Designing a minibinder against DndE

Target, DNA sulfur modification protein DndE from Exiguobacterium: MNYRLKLTEQTHLYFKEIANSTHITPNILARFAVGISLKNEKTPSSVKGQPISNFEINRATLTGEHDEMFKMMILQHAKRHIEEERYFPDYFNAHITRGAEELYQMFQFSRSTNQFLRELLALQEG

Starting minibinder, 64 residues: GLREYLRRLLRYFVKNNPRYAYLVMLPLKVLEVDERSFPPEEKEELKREILEAAEKIERKYGRR

Structure prediction before any mutation:
Amino acid sequence: MNYRLKLTEQTHLYFKEIANSTHITPNILARFAVGISLKNEKTPSSVKGQPISNFEINRATLTGEHDEMFKMMILQHAKRHIEEERYFPDYFNAHITRGAEELYQMFQFSRSTNQFLRELLALQEG
Amino acid sequence: GLREYLRRLLRYFVKNNPRYAYLVMLPLKVLEVDERSFPPEEKEELKREILEAAEKIERKYGRR
């Protein structure tokens, strides 16, 4: 299972800037982005046609110990059957890409890594 | 402890109310960052905030 996902060019630039400042690795940032994206009940836009970066994350690194739970959350969010080949990497990447926009905005308003993480926790208010 | 509580709560929501499971996943993943690179002098305050967030989610969305 060496499934691989390439970040969009814009998402890669966002994650690089956040990682350089916070020392949080891109695989963890992608997990944050998925969580943020799932808050929005609408289906995220496809990443097809967007510029793709050379930055690649394999599925095992991306999801860690929680691969099955990410799959269940994303498939439940979709409210329809999704074929495995469409789920990963494309559907997963759509969630990362949508969530990365908000994650980057939160990062821009933070003054420290601790404040950034606290803002992420505050999303639970919704 | 806190990590185990969050994992149990995540499994509960995935099985019983999956639309809200992401709310538990976020604090769980924040805790994972804390254990790897978080400065120790602020660690306990962040853990308290994580626990408070999780308990609020459980109260608000944990009804059957």

The site is mostly helical. The binder's second helix lies across nonpolar target residues, including Phe32, Phe70, Met73, Leu117 and Leu121. Its first helix meets target Glu65 and Met69, and its third reaches target Arg118 and Glu125.

All structures and binding changes here are computed, not measured. Each variant alters the working design, the best binder so far.

Is the Tyr22→Lys, Phe38→Val variant predicted to bind more strongly than the starting design?

Result: No, far more weakly. Tyr22 originally rests against target Leu38 and Lys39, and Phe38 against target Asn114 and Leu117. Losing both rings may remove useful packing, but the variant cannot be placed reliably, so its contacts are unknown.

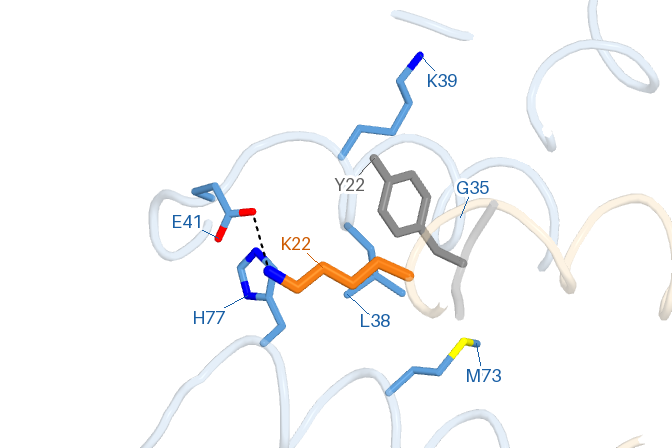
Tyr22→Lys, with the old side chain gray, the new one orange, and target residues including Leu38 and Lys39 blue. In every panel, a dashed line is a polar contact in that particular model; the text goes by what most predictions agree on, which may be fewer bonds.

Does Ala21→Met with Ala53→Gln hurt predicted binding?

Result: Yes, badly. Ala21 sits against target Met73, while Ala53, in the third helix, grazes target Gln124. Longer side chains may crowd these spots, though no dependable structure confirms it.

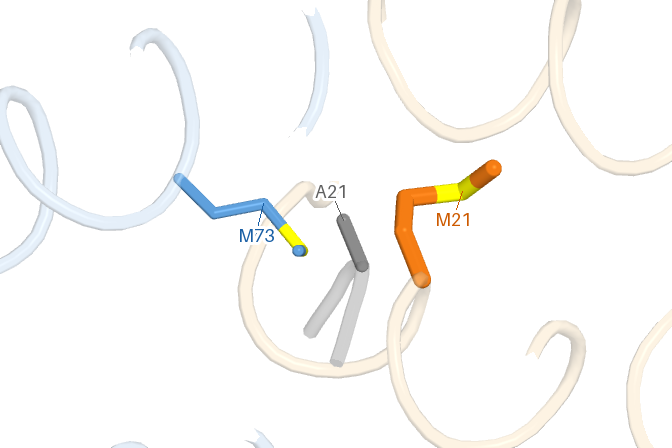
Ala21→Met beside target Met73.

Is Glu32→Arg with Phe38→Tyr expected to enhance or reduce affinity?

Result: It is expected to reduce it greatly. Glu32 forms a salt bridge with target Arg31, so arginine could turn attraction into repulsion. The new arrangement is uncertain, and the hydroxyl added at loop position 38 may also matter.

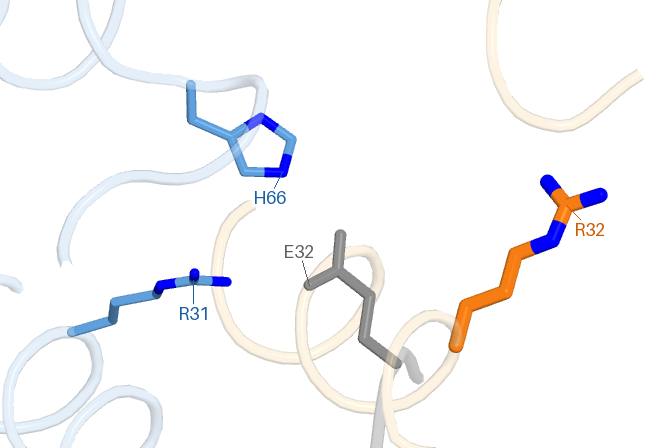
Glu32→Arg with target Arg31 and His66.

True or false: the Val30→Tyr, Phe38→His variant is predicted to bind less tightly than the working design.

Result: True, by a wide margin. Val30 nestles among target Phe32, Leu117 and Leu121, where tyrosine may be too large. Histidine also makes position 38 more polar. Without a trustworthy placement, both explanations remain guesses.

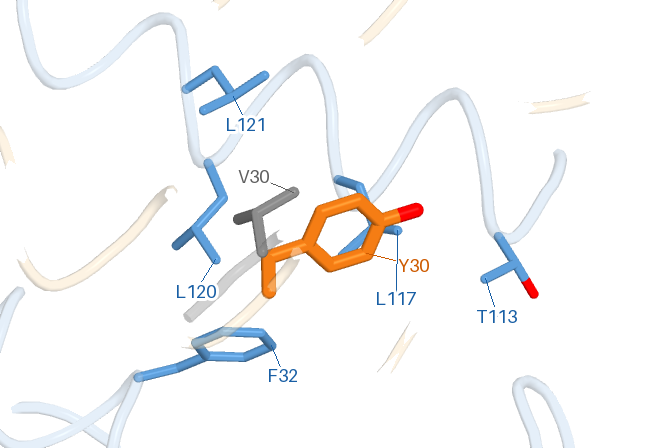
Val30→Tyr laid onto the earlier design's pose, with target Phe32, Leu117 and Leu121.

Is the Arg11→Trp, Tyr22→Lys variant a stronger binder in the model?

Result: No, much weaker. Arg11, in the first helix, leans on target Met69. Lysine again replaces the ring beside target Leu38 and Lys39, where positive charge may be unwelcome, but the new contacts are unresolved.

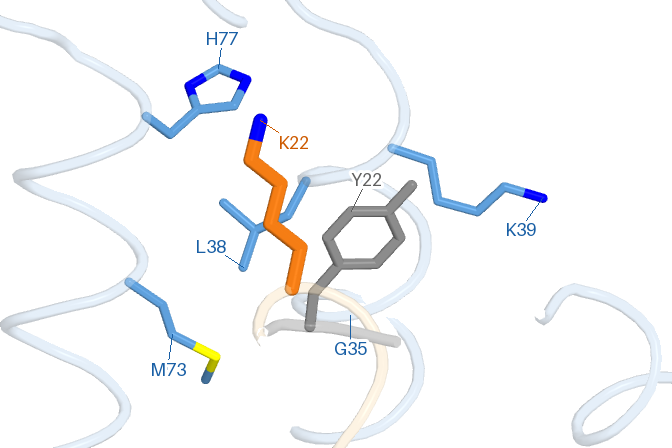
Tyr22→Lys with target Gly35, Leu38 and Lys39.

Would Tyr22→Thr with Glu42→Trp harm modelled binding?

Result: Yes, severely. Polar threonine may suit target Leu38 poorly, and tryptophan adds bulk where Glu42 only brushes target Asn114. No clear binding arrangement emerges, and either replacement could be responsible.

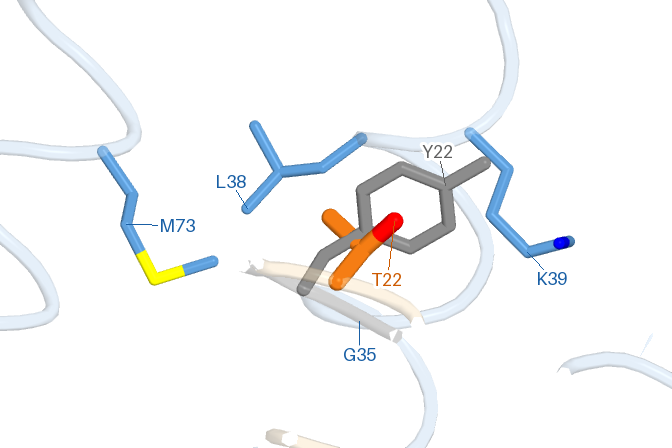
Tyr22→Thr with target Leu38, Lys39 and Met73.

Should Leu26→Ile with Lys29→Leu raise or lower predicted affinity?

Result: It should raise it greatly, and this becomes the working design. Ile26 keeps leucine's contacts with target Phe32 and Gly35 and adds Leu120 and Leu123. Lys29 holds a positive charge near target Arg31. Leu29 removes that charge and still touches target Arg31 and Phe32, while giving up Phe70 and a hydrogen bond to His66. Better fit and less repulsion may both contribute.

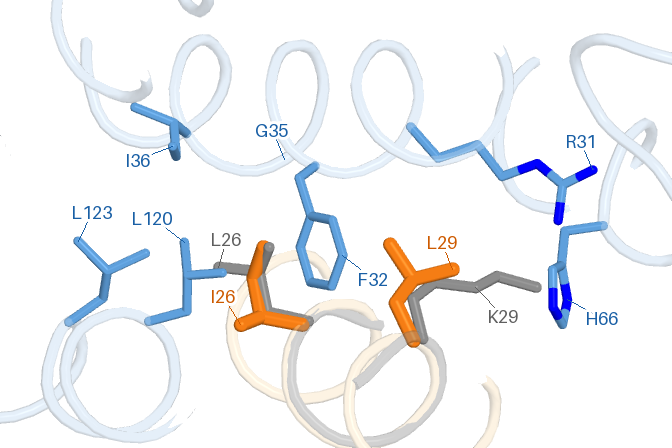
Leu26→Ile and Lys29→Leu with target Arg31, Phe32, Leu120 and Leu123.

True or false: Ile26→Met with Glu45→Gly loosens predicted binding.

Result: False; it is roughly equal, and the working design stays. Met26 reaches the same target residues as isoleucine. Gly45 loses the salt bridge to target Arg118, which suggests that bridge is dispensable, perhaps because binder Glu49 also pairs with this arginine.

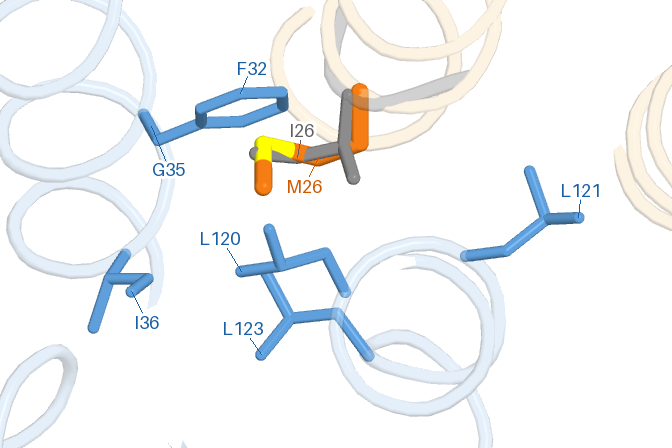
Ile26→Met with target Phe32, Gly35, Leu120 and Leu123.

Does Tyr22→Ile with Met25→Gln make a stronger predicted binder?

Result: No, a far weaker one. Ile22 trades target Lys39 for Met73. Met25 lies against target His66, Phe70 and Met73, whereas Gln25 meets only Met69, and binder Ile26 loses some packing too. A polar amide plausibly suits this greasy patch poorly, though its effect is not isolated.

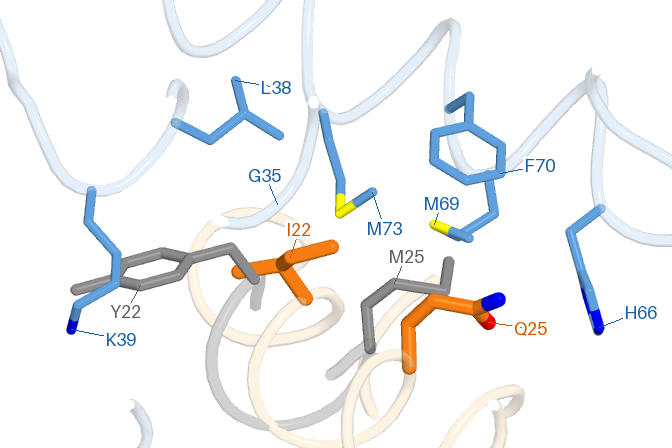
Tyr22→Ile and Met25→Gln with target Leu38, Met69, Phe70 and Met73.

Does computed binding suffer with Arg11→Pro and Ala21→Leu?

Result: Yes, it suffers. Leu21 adds target Met69 to alanine's contact with Met73, but binder Arg19, Tyr22 and Ile26 lose contacts. Pro11 gives up a faint touch on target Met69. Proline may disturb the first helix, or leucine may nudge the second out of place.

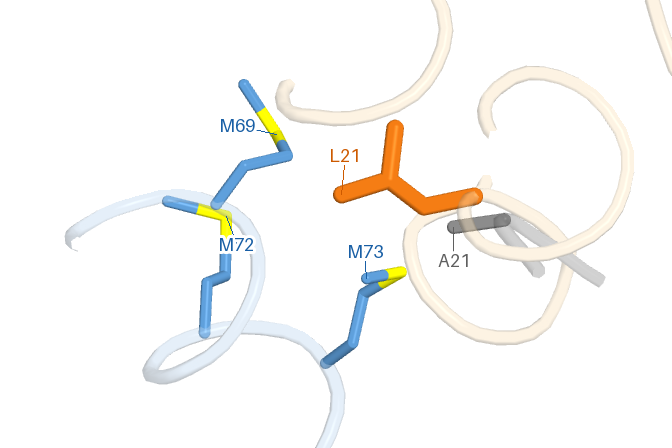
Ala21→Leu with target Met69, Met72 and Met73.

Is Leu29→Ile with Pro40→Glu expected to enhance or reduce affinity?

Result: It is expected to do neither, and the pair is not kept. Ile29 meets target Arg31 and Phe32 as leucine does, so either uncharged shape seems to serve. Binder position 40 makes no lasting target contact before or after.

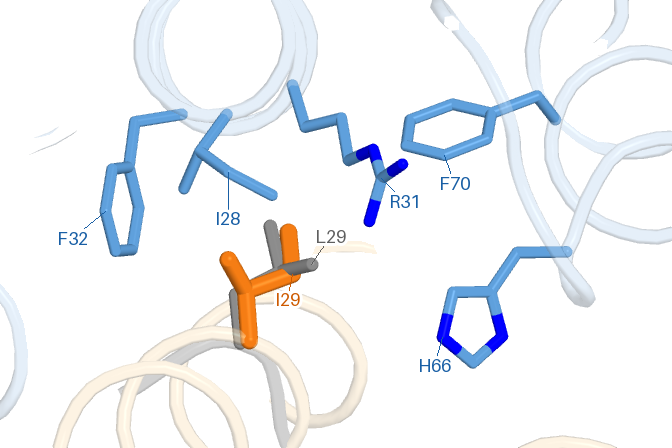
Leu29→Ile with target Arg31 and Phe32.

True or false: the Arg19→His, Val33→Tyr variant binds less tightly in the model.

Result: True. His19 hydrogen-bonds to target Glu41 but lacks arginine's salt bridge there and its bonds to the backbone of target Leu38 and Lys39. Tyr33 gains a hydrogen bond to the backbone of target Thr22 but loses valine's contact with Phe32. The gains apparently fail to cover the losses.

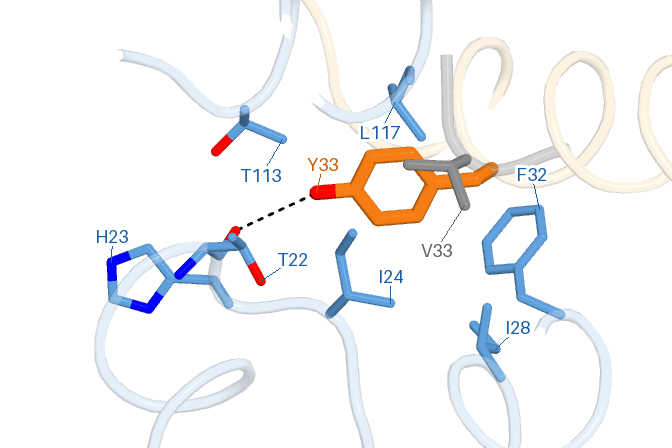
Val33→Tyr with target Thr22, Ile24, Phe32 and Leu117.

Is the Val14→Thr, Glu42→Leu variant predicted to be a stronger binder?

Result: No, weaker. Thr14 keeps target Met72 and adds Met69, but the backbone hydrogen bond to target Gln76 disappears. Leu42 settles against target Asn114, while binder Ile26 loses target Phe32 and Leu123. Looser central packing may outweigh the new peripheral contacts.

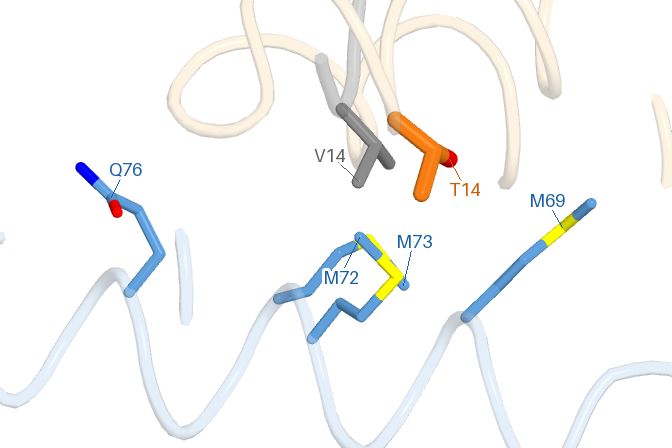
Val14→Thr with target Met69, Met72 and Gln76.

Would Pro27→Leu with Ser37→Gln hurt predicted binding?

Result: No, it helps, and both replacements join the working design. Gln37 hydrogen-bonds to the backbone of target Thr22, whereas serine has no stable partner. Leu27 touches target Leu121 as proline does and may steady the second helix, and binder Leu23 gains target Leu123. Either replacement could account for the benefit.

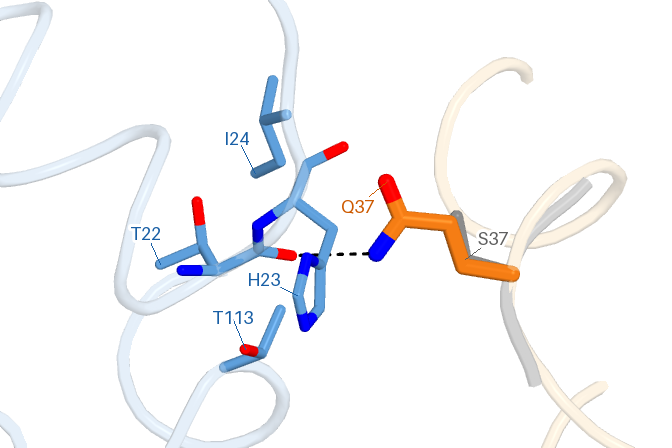
Ser37→Gln with target Thr22, His23 and Ile24.

Should Tyr22→Pro with Leu29→Val raise or lower computed affinity?

Result: Neither, so the working design stands. Pro22 keeps target Gly35 and Leu38 and exchanges Lys39 for Met73, while Val29 retains target Arg31 and Phe32. An aromatic ring at 22 thus appears unnecessary here, and proline is often tolerated near the start of a helix.

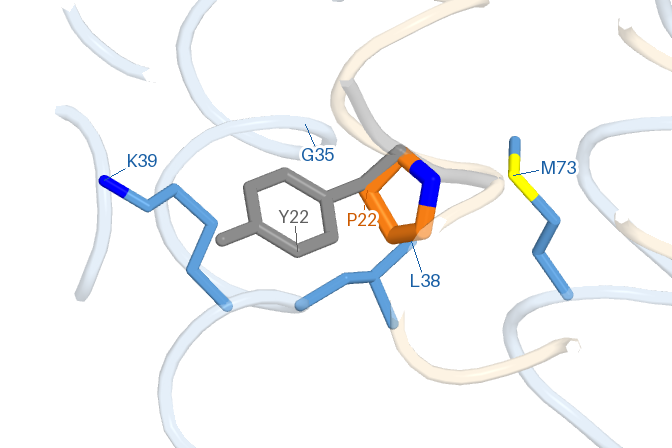
Tyr22→Pro with target Gly35, Leu38 and Met73.

True or false: Ile26→Phe with Glu45→Asp is predicted to weaken binding.

Result: True, and greatly. Phe26 swaps target Leu120 for Leu123, binder Leu27 loses target Leu121, and the shorter Asp45 scarcely reaches target Arg118. Since a variant with glycine at 45 is tolerated, crowding by the rigid ring is the likelier cause, though unproven.

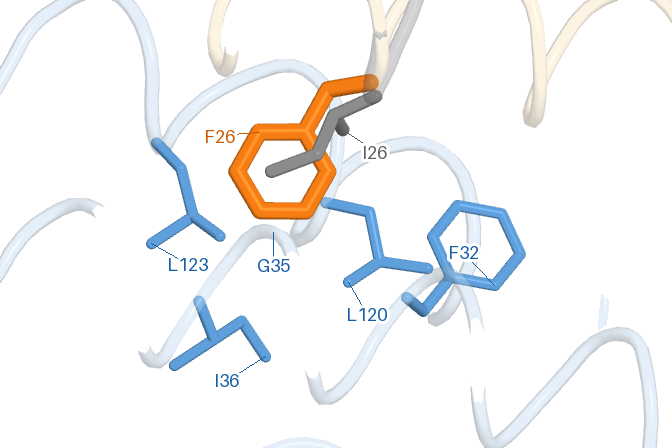
Ile26→Phe with target Phe32, Ile36, Leu120 and Leu123.

The best design overall carries Leu26→Ile, Pro27→Leu, Lys29→Leu and Ser37→Gln. It is predicted to bind far better than the start, with a confidently modelled interface.

Final sequence: GLREYLRRLLRYFVKNNPRYAYLVMILLLVLEVDERQFPPEEKEELKREILEAAEKIERKYGRR

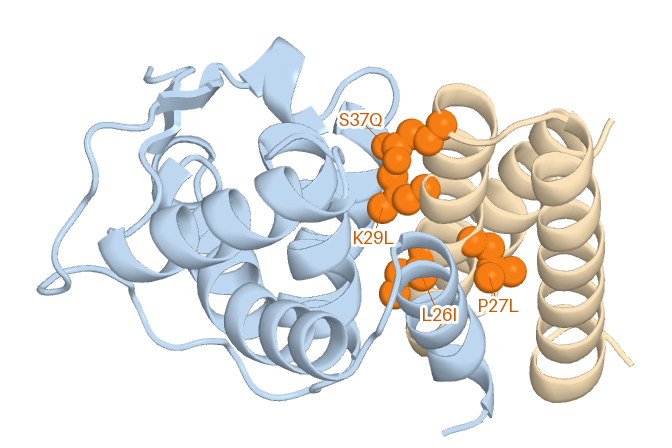
The final complex, with the target pale blue, the binder pale orange and side chains that differ from the start as orange spheres.

Against this target, the predictions favor a nonpolar face on the binder's second helix: Met25 against target Phe70 and Met73, isoleucine or methionine at 26 against target Phe32 and Leu120, and compact valines at 30 and 33 against target Phe32 and Leu117. Position 29, beside target Arg31, suits leucine, isoleucine or valine. Around this core, the favored design keeps a small Ala21, Leu27 and Phe38, with tyrosine or proline acceptable at 22. Its polar links include Arg19 to target Glu41, Gln37 to the target Thr22 backbone and Glu49 to target Arg118.

Because the replacements come in pairs, single-position advice is an inference. The predictions lean against positive charge near target Arg31, lysine or threonine at binder position 22, a polar side chain at 25, extra bulk at 21, and aromatic rings at 26, 30 or 33.